The target is the periplasmic chaperone for outer membrane proteins Skp, from Arboricoccus pini.

Target sequence: MFVIPNVGNAEDAATSPASPDAKADQNALPMPTTVAAVVDFQRLMSDAKAAKDINDQVEARRKSYLDELSAEEQHLYDTDKEIARQRSVLAPEVYTQKRRDFEQRVQQAQRLSQERRQQLEAVRARALGTVRQAVIEVVDELAKQRGFNLVLPSSTVLLFAPDLDLTQDVLAILDKKLPHVEVPDTAN

Starting binder sequence: MELDPDDAERLSEIARYAELSLPFDDDGDDEERRERVARRMEAYLRRHGDRKLLAALRARRRR

This is the structural model for those sequences.
């Protein structure tokens, strides 16, 4: 079923079925009457079982990364304080080298922190992308089954009859087909 | 009262690693981020009894 939008036209009945001339013209294929439905895409992405599962996994990993970085942060502070305490007994060139070594370690920890932040965002986005794709597939299947040839996100629609809203049906199907999405260790 | 330059440098060093374990999600603007870093620095200085730097940090935050 091809979806050909007839957007903004309140007179869908003005669309005529094929005439003999229309059948002879390959570029003038008959336009179907628009049969539209809506879906609350934001609600699907927030309420889907897989989306909630992804959020739980991401939060657990975020906590694990924060625990890792907090431990390193504490270790850096203890090392910093120990080097400062040793200043009075170390030769100046030894103290200077210890400060330089410490600065390198801080830079390494800063790189790790940035990598963890980027990684968490990337794996979340990839996992939610899988859910987003599954939503589109379920909507496509359900629309074909019910004869809809246009599906709009409800956020773009001012008013619609409840019978046109596929959201609950899509959510039910999605939760059965995709109850869990594994958040990968890396986004690639 | 002006901060001791050595104390200001030390606070800047501590700030560099005090943000390692902050939340990864965007928690707001730069001012909110700076305030969270300052609170974490205060916790470290208090926990380790670094009274001179703690006083310097608190003076810097008061204005």
């Amino acid at each position: 079923m091809f979806v050909i939008p007839n957007v903004g036209n309140a007179e869908d009945a003005a669309t005529s079925p094929a005439s003999p001339d229309a059948k002879a013209d390959q570029n003038a294929l008959p336009m179907p009457t628009t049969v539209a439905a809506v879906v609350d895409f934001q609600r699907l992405m927030s309420d889907a079982k897989a989306a909630k599962d992804i959020n739980d996994q991401v939060e657990a990993r975020r906590k694990s990364y924060l625990d890792e970085l907090s431990a390193e942060e504490q270790h850096l502070y203890d090392t910093d304080k120990e080097i400062a305490r040793q200043r009075s007994v170390l030769a100046p060139e030894v103290y200077t080298q210890k400060r330089r070594d410490f600065e390198q370690r801080v830079q390494q920890a800063q790189r790790l922190s940035q990598e963890r932040r980027q990684q968490l965002e990337a794996v979340r986005a990839r996992a939610l992308g899988t859910v987003r794709q599954a939503v589109i597939e379920v909507v496509d299947e359900l629309a074909k089954q019910r004869g809809f040839n246009l599906v709009l996100p409800s956020s773009t629609v001012l008013l619609f009859a409840p019978d046109l809203d596929l959201t609950q049906d899509v959510l039910a199907i999605l939760d059965k087909k995709l109850p869990h999405v594994e958040v990968p260790d890396t986004a690639n | 009262m002006e901060l001791d330059p050595d104390d200001a440098e030390r606070l800047s060093e501590i700030a560099r690693y005090a943000e390692l374990s902050l939340p990864f999600d965007d928690d707001g603007d730069d001012e909110e981020r700076r305030e969270r870093v300052a609170r974490r620095m205060e916790a470290y200085l208090r926990r380790h009894g670094d009274r001179k730097l703690l006083a310097a940090l608190r003076a810097r935050r008061r204005r």

All structures and changes in binding described here are computed predictions, and none has been checked by experiment.

## Design 1: R33→F + R47→Y + H48→Y

All three mutations lie in the binder's second helix. R33 sits near the target's like-charged R117, R47 and H48 hydrogen-bond to its Q74, and H48 also contacts its Y77 and K81. Predicted binding is much weaker. No reliable pose emerges, so the effects of the three new aromatic rings cannot be separated.

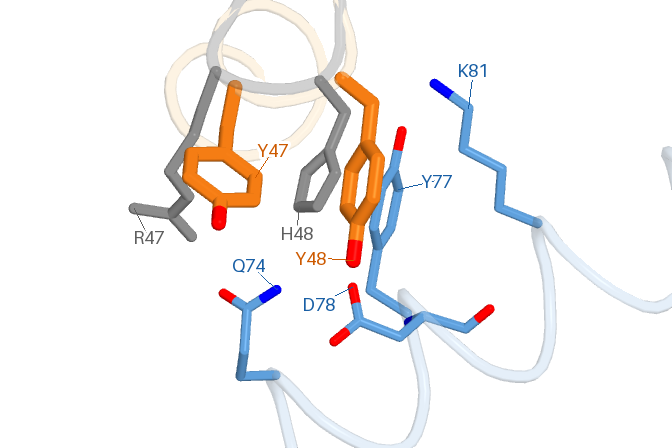
H48→Y and R47→Y (old side chains gray, new orange) are overlaid on the earlier pose beside target Q74, Y77 and K81 (blue). Only one of the repeated predictions is pictured each time, with dashes for its possible hydrogen bonds; the text counts only contacts that most of the models share.

## Design 2: L20→N + R33→M + H48→N

L20, in the binder's first helix, rests against target E73, A109 and Q110, while R33 and H48 lie by target R117 and Q74, respectively. The calculation disfavors this design. Its placement is uncertain, but a short polar amide may be a poor substitute for leucine's hydrophobic packing.

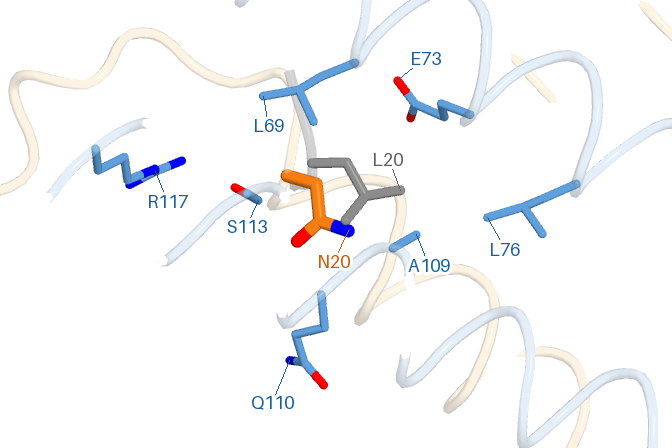
L20→N is shown with target L69, E73, A109 and Q110.

## Design 3: P23→W + R47→T

Binder P23, in the first helix, only grazes target R62 and L66, and R47 bonds to target Q74. Predicted binding is essentially unchanged, and the starting design remains the running best. W23 lies against target S113, R116 and R117 and hydrogen-bonds to S113, while T47 makes no lasting contact. Either these effects cancel or neither matters much.

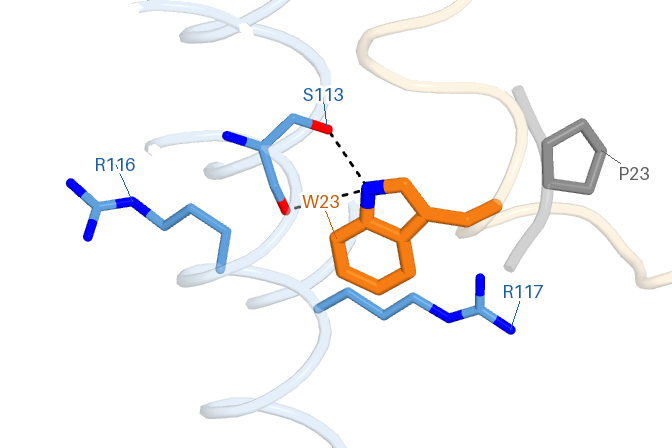
P23→W is shown by target S113, R116 and R117, with the old binder overlaid on the new pose.

## Design 4: L22→V + R47→Y

Binder L22 brushes target L66 from the first helix, and R47 supplies its hydrogen bond to target Q74. The result is a large predicted loss, with no dependable pose. Tyrosine at 47 is shared with design 1 and becomes a suspect, although valine is not excluded.

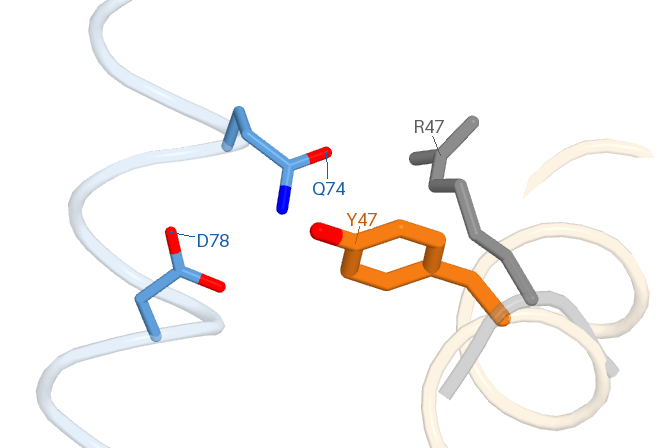
R47→Y is overlaid on the earlier pose near target Q74 and D78.

## Design 5: Y44→I + H48→W

In the binder's second helix, Y44 hydrogen-bonds to target E73 and lies against Y77, while H48 contacts target Q74, Y77 and K81. The pair ranks lower. The model cannot place this binder with confidence; losing the tyrosine's ring and hydroxyl, or adding tryptophan's bulk, could be responsible.

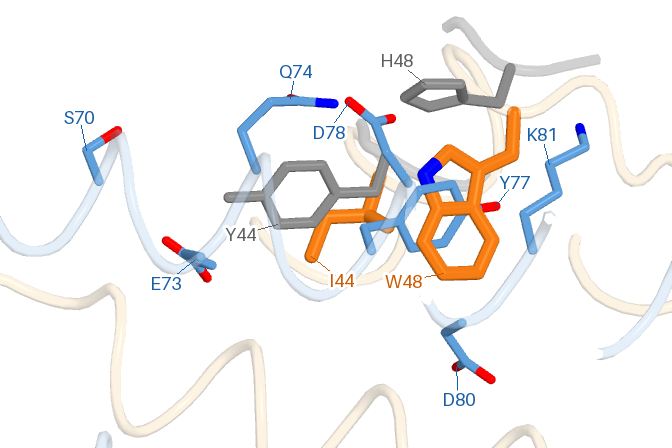
H48→W and Y44→I are overlaid on the earlier pose with target E73, Q74, Y77 and K81.

## Design 6: Y17→F + R47→Y + D50→W

Binder Y17, in the first helix, nestles among target L76, Y77, F102 and V106 and hydrogen-bonds to D80. R47 bonds to target Q74, and loop residue D50 skims target Y77. These mutations are predicted to impair binding severely, and no clear pose results. Tyrosine at 47 again accompanies a large loss, whereas threonine appeared tolerable, so the ring may fit poorly.

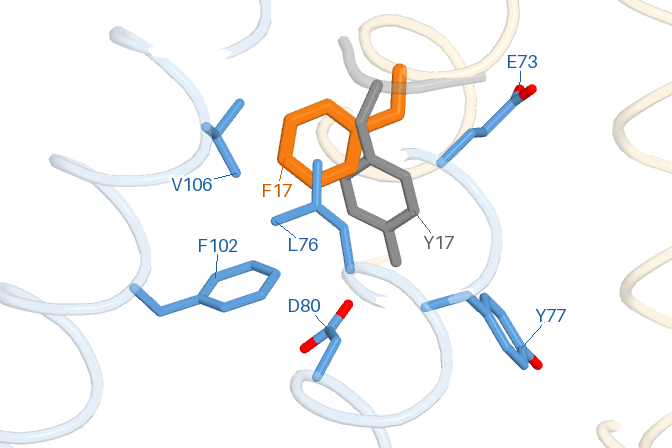
Y17→F is overlaid on the earlier pose among target L76, Y77, D80, F102 and V106.

## Design 7: E13→I + H48→E

Binder E13, in the first helix, places its negative charge near target E103, and H48 touches target Q74, Y77 and K81. Predicted binding is stronger, and both mutations enter the running best.

I13 packs against target F102 and E103, plausibly replacing repulsion with hydrophobic contact. E48 touches only target Y77, and binder R33 no longer sits close to target R117. Position 13 offers the simpler explanation, but neither mutation is tested alone.

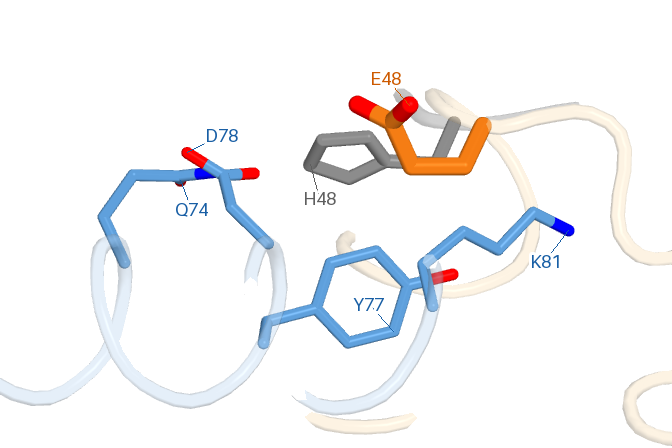
H48→E is shown with target Q74, Y77, D78 and K81.

## Design 8: Y17→F + L22→V

Binder Y17 occupies the largely hydrophobic patch around target F102, with its hydroxyl bonded to D80, while L22 now has no persistent target contact. The calculation favors the pair, which is carried forward.

F17 keeps the ring's packing without the hydrogen bond, and V22 grazes target E73. Binder D7 gains a salt bridge to target R87, and binder I13 and I14 reach target V106 and D80, respectively, suggesting that the first helix seats more closely. The result also strengthens the case against R47→Y in designs 4 and 6, though the background differs.

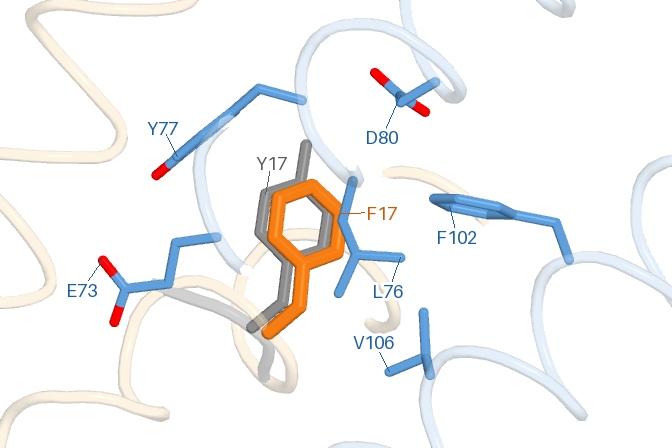
Y17→F is shown among target L76, Y77, D80, F102 and V106.

## Design 9: S12→A + D25→E + Y44→L

In the binder's first helix, S12 makes no regular contact and D25 lightly touches target R62 and L66. Y44 now rests on target Y77 and hydrogen-bonds to D80 and the backbone of Y77 and K81. This design ranks far lower.

A12 stays clear of the target, and E25 meets target R62. L44 still touches target Y77, but its side chain cannot hydrogen-bond, a likely cost. The bridge from binder D7 to target R87 also disappears.

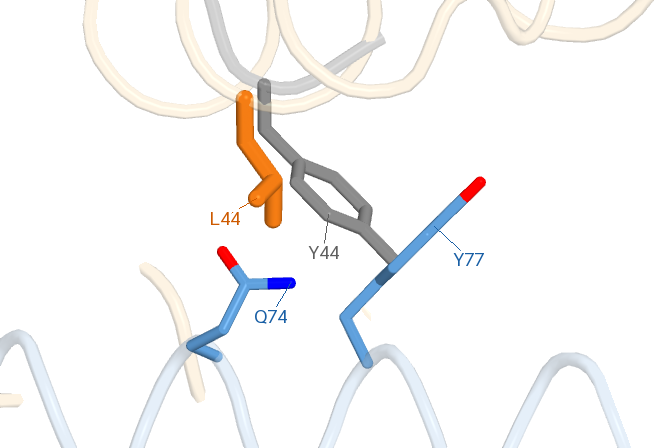
Y44→L is shown by target Q74 and Y77, with the old binder overlaid on the new pose.

## Design 10: S21→W + F24→Q

Both positions belong to the binder's first helix. S21 fits against target L69 and S70 and hydrogen-bonds to E73, while F24 is surrounded by target Y65, L66, L69, S113, R116 and R117. Predicted binding falls sharply. Without a trustworthy pose the cause is uncertain: tryptophan may crowd the serine's site, and glutamine gives up a broad hydrophobic surface.

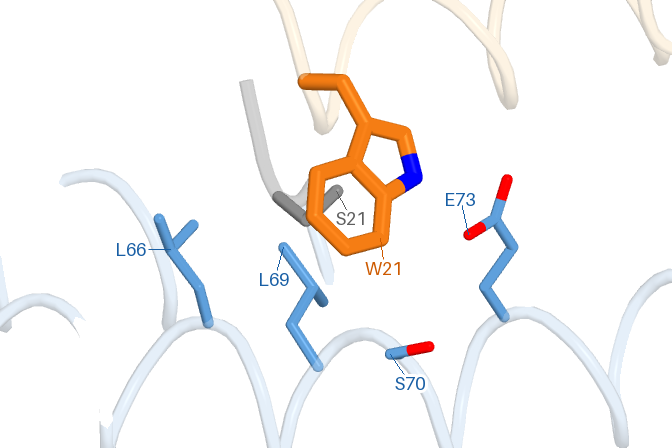
S21→W is shown with target L66, L69, S70 and E73.

## Design 11: L20→K + Y44→A

Binder L20 packs between target L69, E73, A109 and Q110, and Y44 makes its hydrogen bonds around target D80. The calculation strongly disfavors the combination and finds no convincing pose. A charge in the leucine's site and the removal of the tyrosine's ring and hydroxyl are both plausible causes.

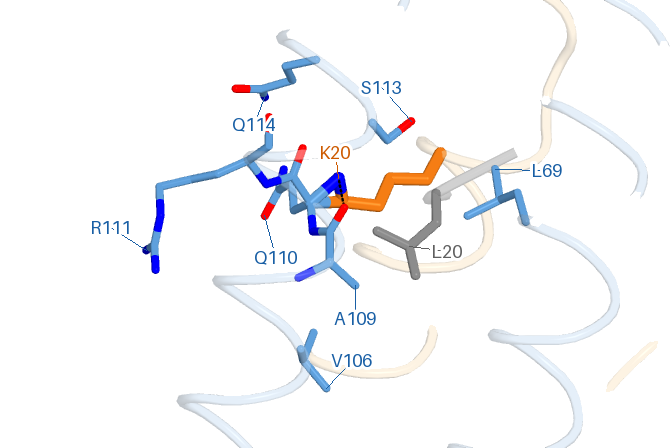
L20→K is shown with target L69, A109, Q110 and S113.

## Design 12: I13→F + R16→Q + S21→N

Binder I13 contacts target F102, E103 and V106. One turn along, R16 forms a salt bridge with target E103 and a hydrogen bond with Q110, and S21 bonds to target E73. A large predicted loss follows.

F13 retains only target E103, and neutral Q16 loses the salt bridge. N21 hydrogen-bonds to target S70 and E73, but leaves L69 for L66. Poorer packing and the missing charge pair may both contribute.

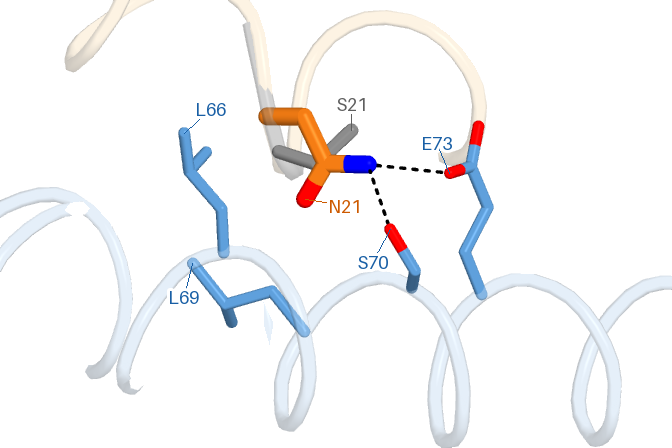
S21→N is shown with target L66, L69, S70 and E73.

## Design 13: R16→K + L20→I

Binder R16 spans target E103, V106 and Q110, and L20 lies in the site bounded by target L69 and A109. The design ranks about level with the running best, which is retained. K16 touches only target Q110, while I20 keeps target L69 and A109. The salt bridge at 16 thus seems dispensable here, and a similar aliphatic residue appears adequate at 20.

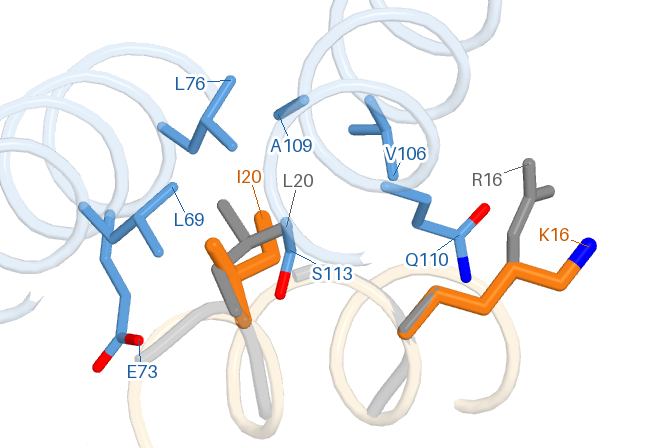
L20→I and R16→K are shown with target L69, V106, A109 and Q110.

## Design 14: L20→N + S21→K

These binder neighbors both contact target L69 and E73, with L20 also reaching A109 and S21 reaching S70. Changing them is predicted to impair binding greatly, leaving no well-defined pose. As in design 2, asparagine may pack poorly at 20, and lysine may be too long for 21.

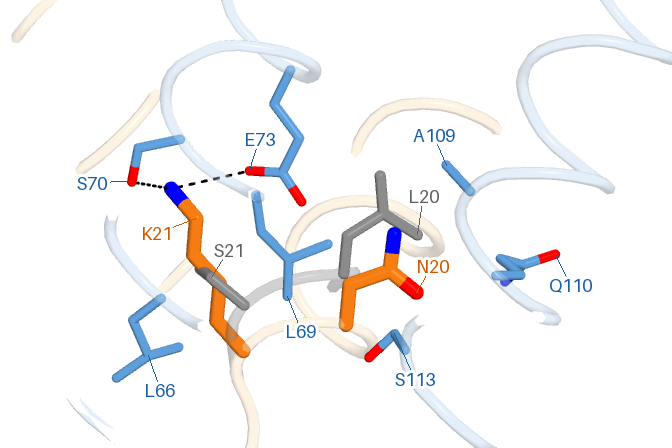
L20→N and S21→K are shown with target L69, S70, E73 and A109.

## Design 15: L20→Y + S21→K

The same binder pair is mutated, with L20 beside target A109 and S21 bonded to target E73. Predicted binding is far weaker.

Y20 packs against target L69, E73, A109 and S113, and K21 forms a salt bridge with E73. These contacts look favorable and do not explain the loss. Elsewhere, binder I14, R16 and Y44 each lose an interaction, so the larger side chains may unseat the binder.

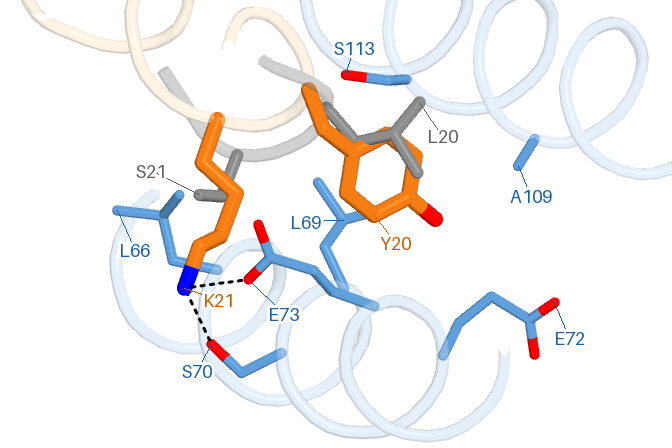
L20→Y and S21→K are shown with target L69, S70, E73, A109 and S113.

## Design 16: D25→E + Y44→L + R60→L

Binder D25 skims target R62 and L66, Y44 bonds around target D80, and R60, in the third helix, has no stable contact. The design ranks much lower. The pose shifts, bringing L44 against target Q110, while E25 and L60 engage nothing consistently. With design 9, this suggests that Y44 helps hold the binder in register, although both designs also carry D25→E.

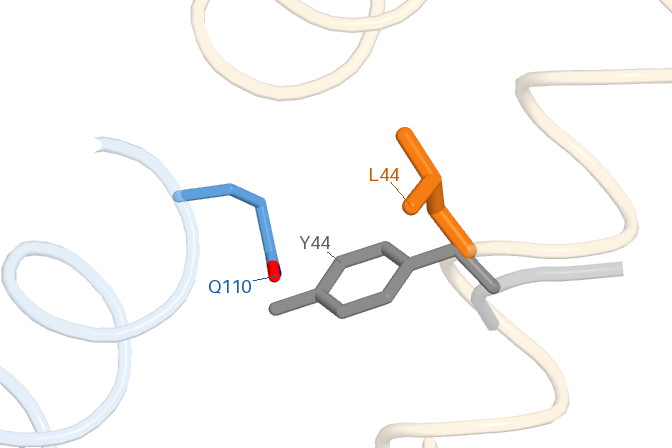
Y44→L is shown by target Q110, with the old binder overlaid on the new pose.

## Design 17: D25→E + E31→D + L45→F

Binder D25 lies at the edge of target R62 and L66, while E31 and L45, in the second helix, make no sustained target contact. The outcome is a predicted gain, and all three mutations are kept.

The new side chains engage the target no more than the old ones. Binder Y44 gains packing with target K81, but binder F17 loses target D80 and binder R40 loses its bridge to target E73, so the contacts do not explain the gain. The tolerance of E25 points to Y44→L as the likelier liability in designs 9 and 16.

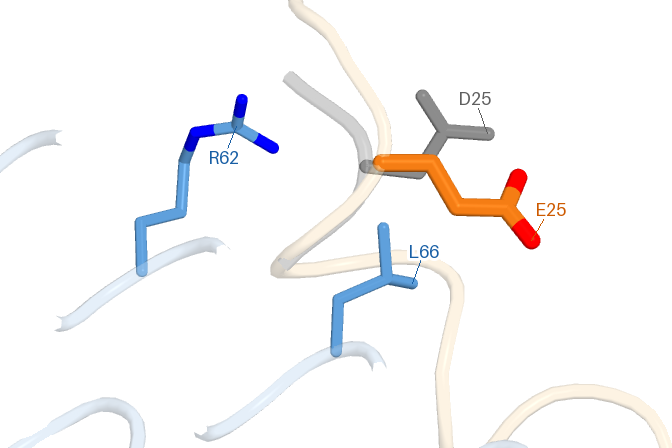
D25→E is shown with target R62 and L66.

## What the predictions favor

Design 17 is the best overall, with a confidently modelled interface and much stronger predicted binding than the start. It carries E13→I + Y17→F + L22→V + D25→E + E31→D + L45→F + H48→E.

Final binder sequence: MELDPDDAERLSIIARFAELSVPFEDDGDDDERRERVARRMEAYFRREGDRKLLAALRARRRR

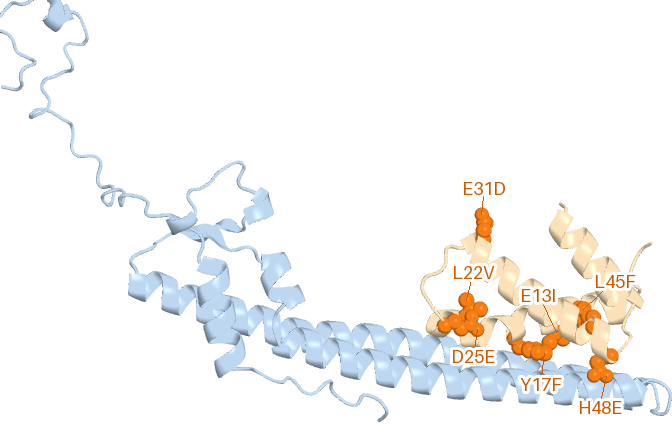
The final complex shows the target in pale blue, the binder in pale orange and the mutated side chains as orange spheres.

The predictions favor a hydrophobic stripe along the binder's first helix: isoleucine at 13 and phenylalanine at 17 against target F102 and V106, leucine or isoleucine at 20 by target L69 and A109, and phenylalanine at 24 by target Y65 and L66. They also favor a small serine at 21 and tyrosine at 44, whose ring and hydroxyl engage target Y77 and D80.

Complementary charges border this core in the final model. Binder D4, D6 and D7 pair with target R87, R10 with target D80, R16 with target E103, and E48 with target K81.

Because mutations always come in groups, individual preferences remain inferences. The calculations argue against an acid at binder position 13, polar or aromatic residues at 20, larger residues at 21, aliphatic replacements at 44 and tyrosine at 47.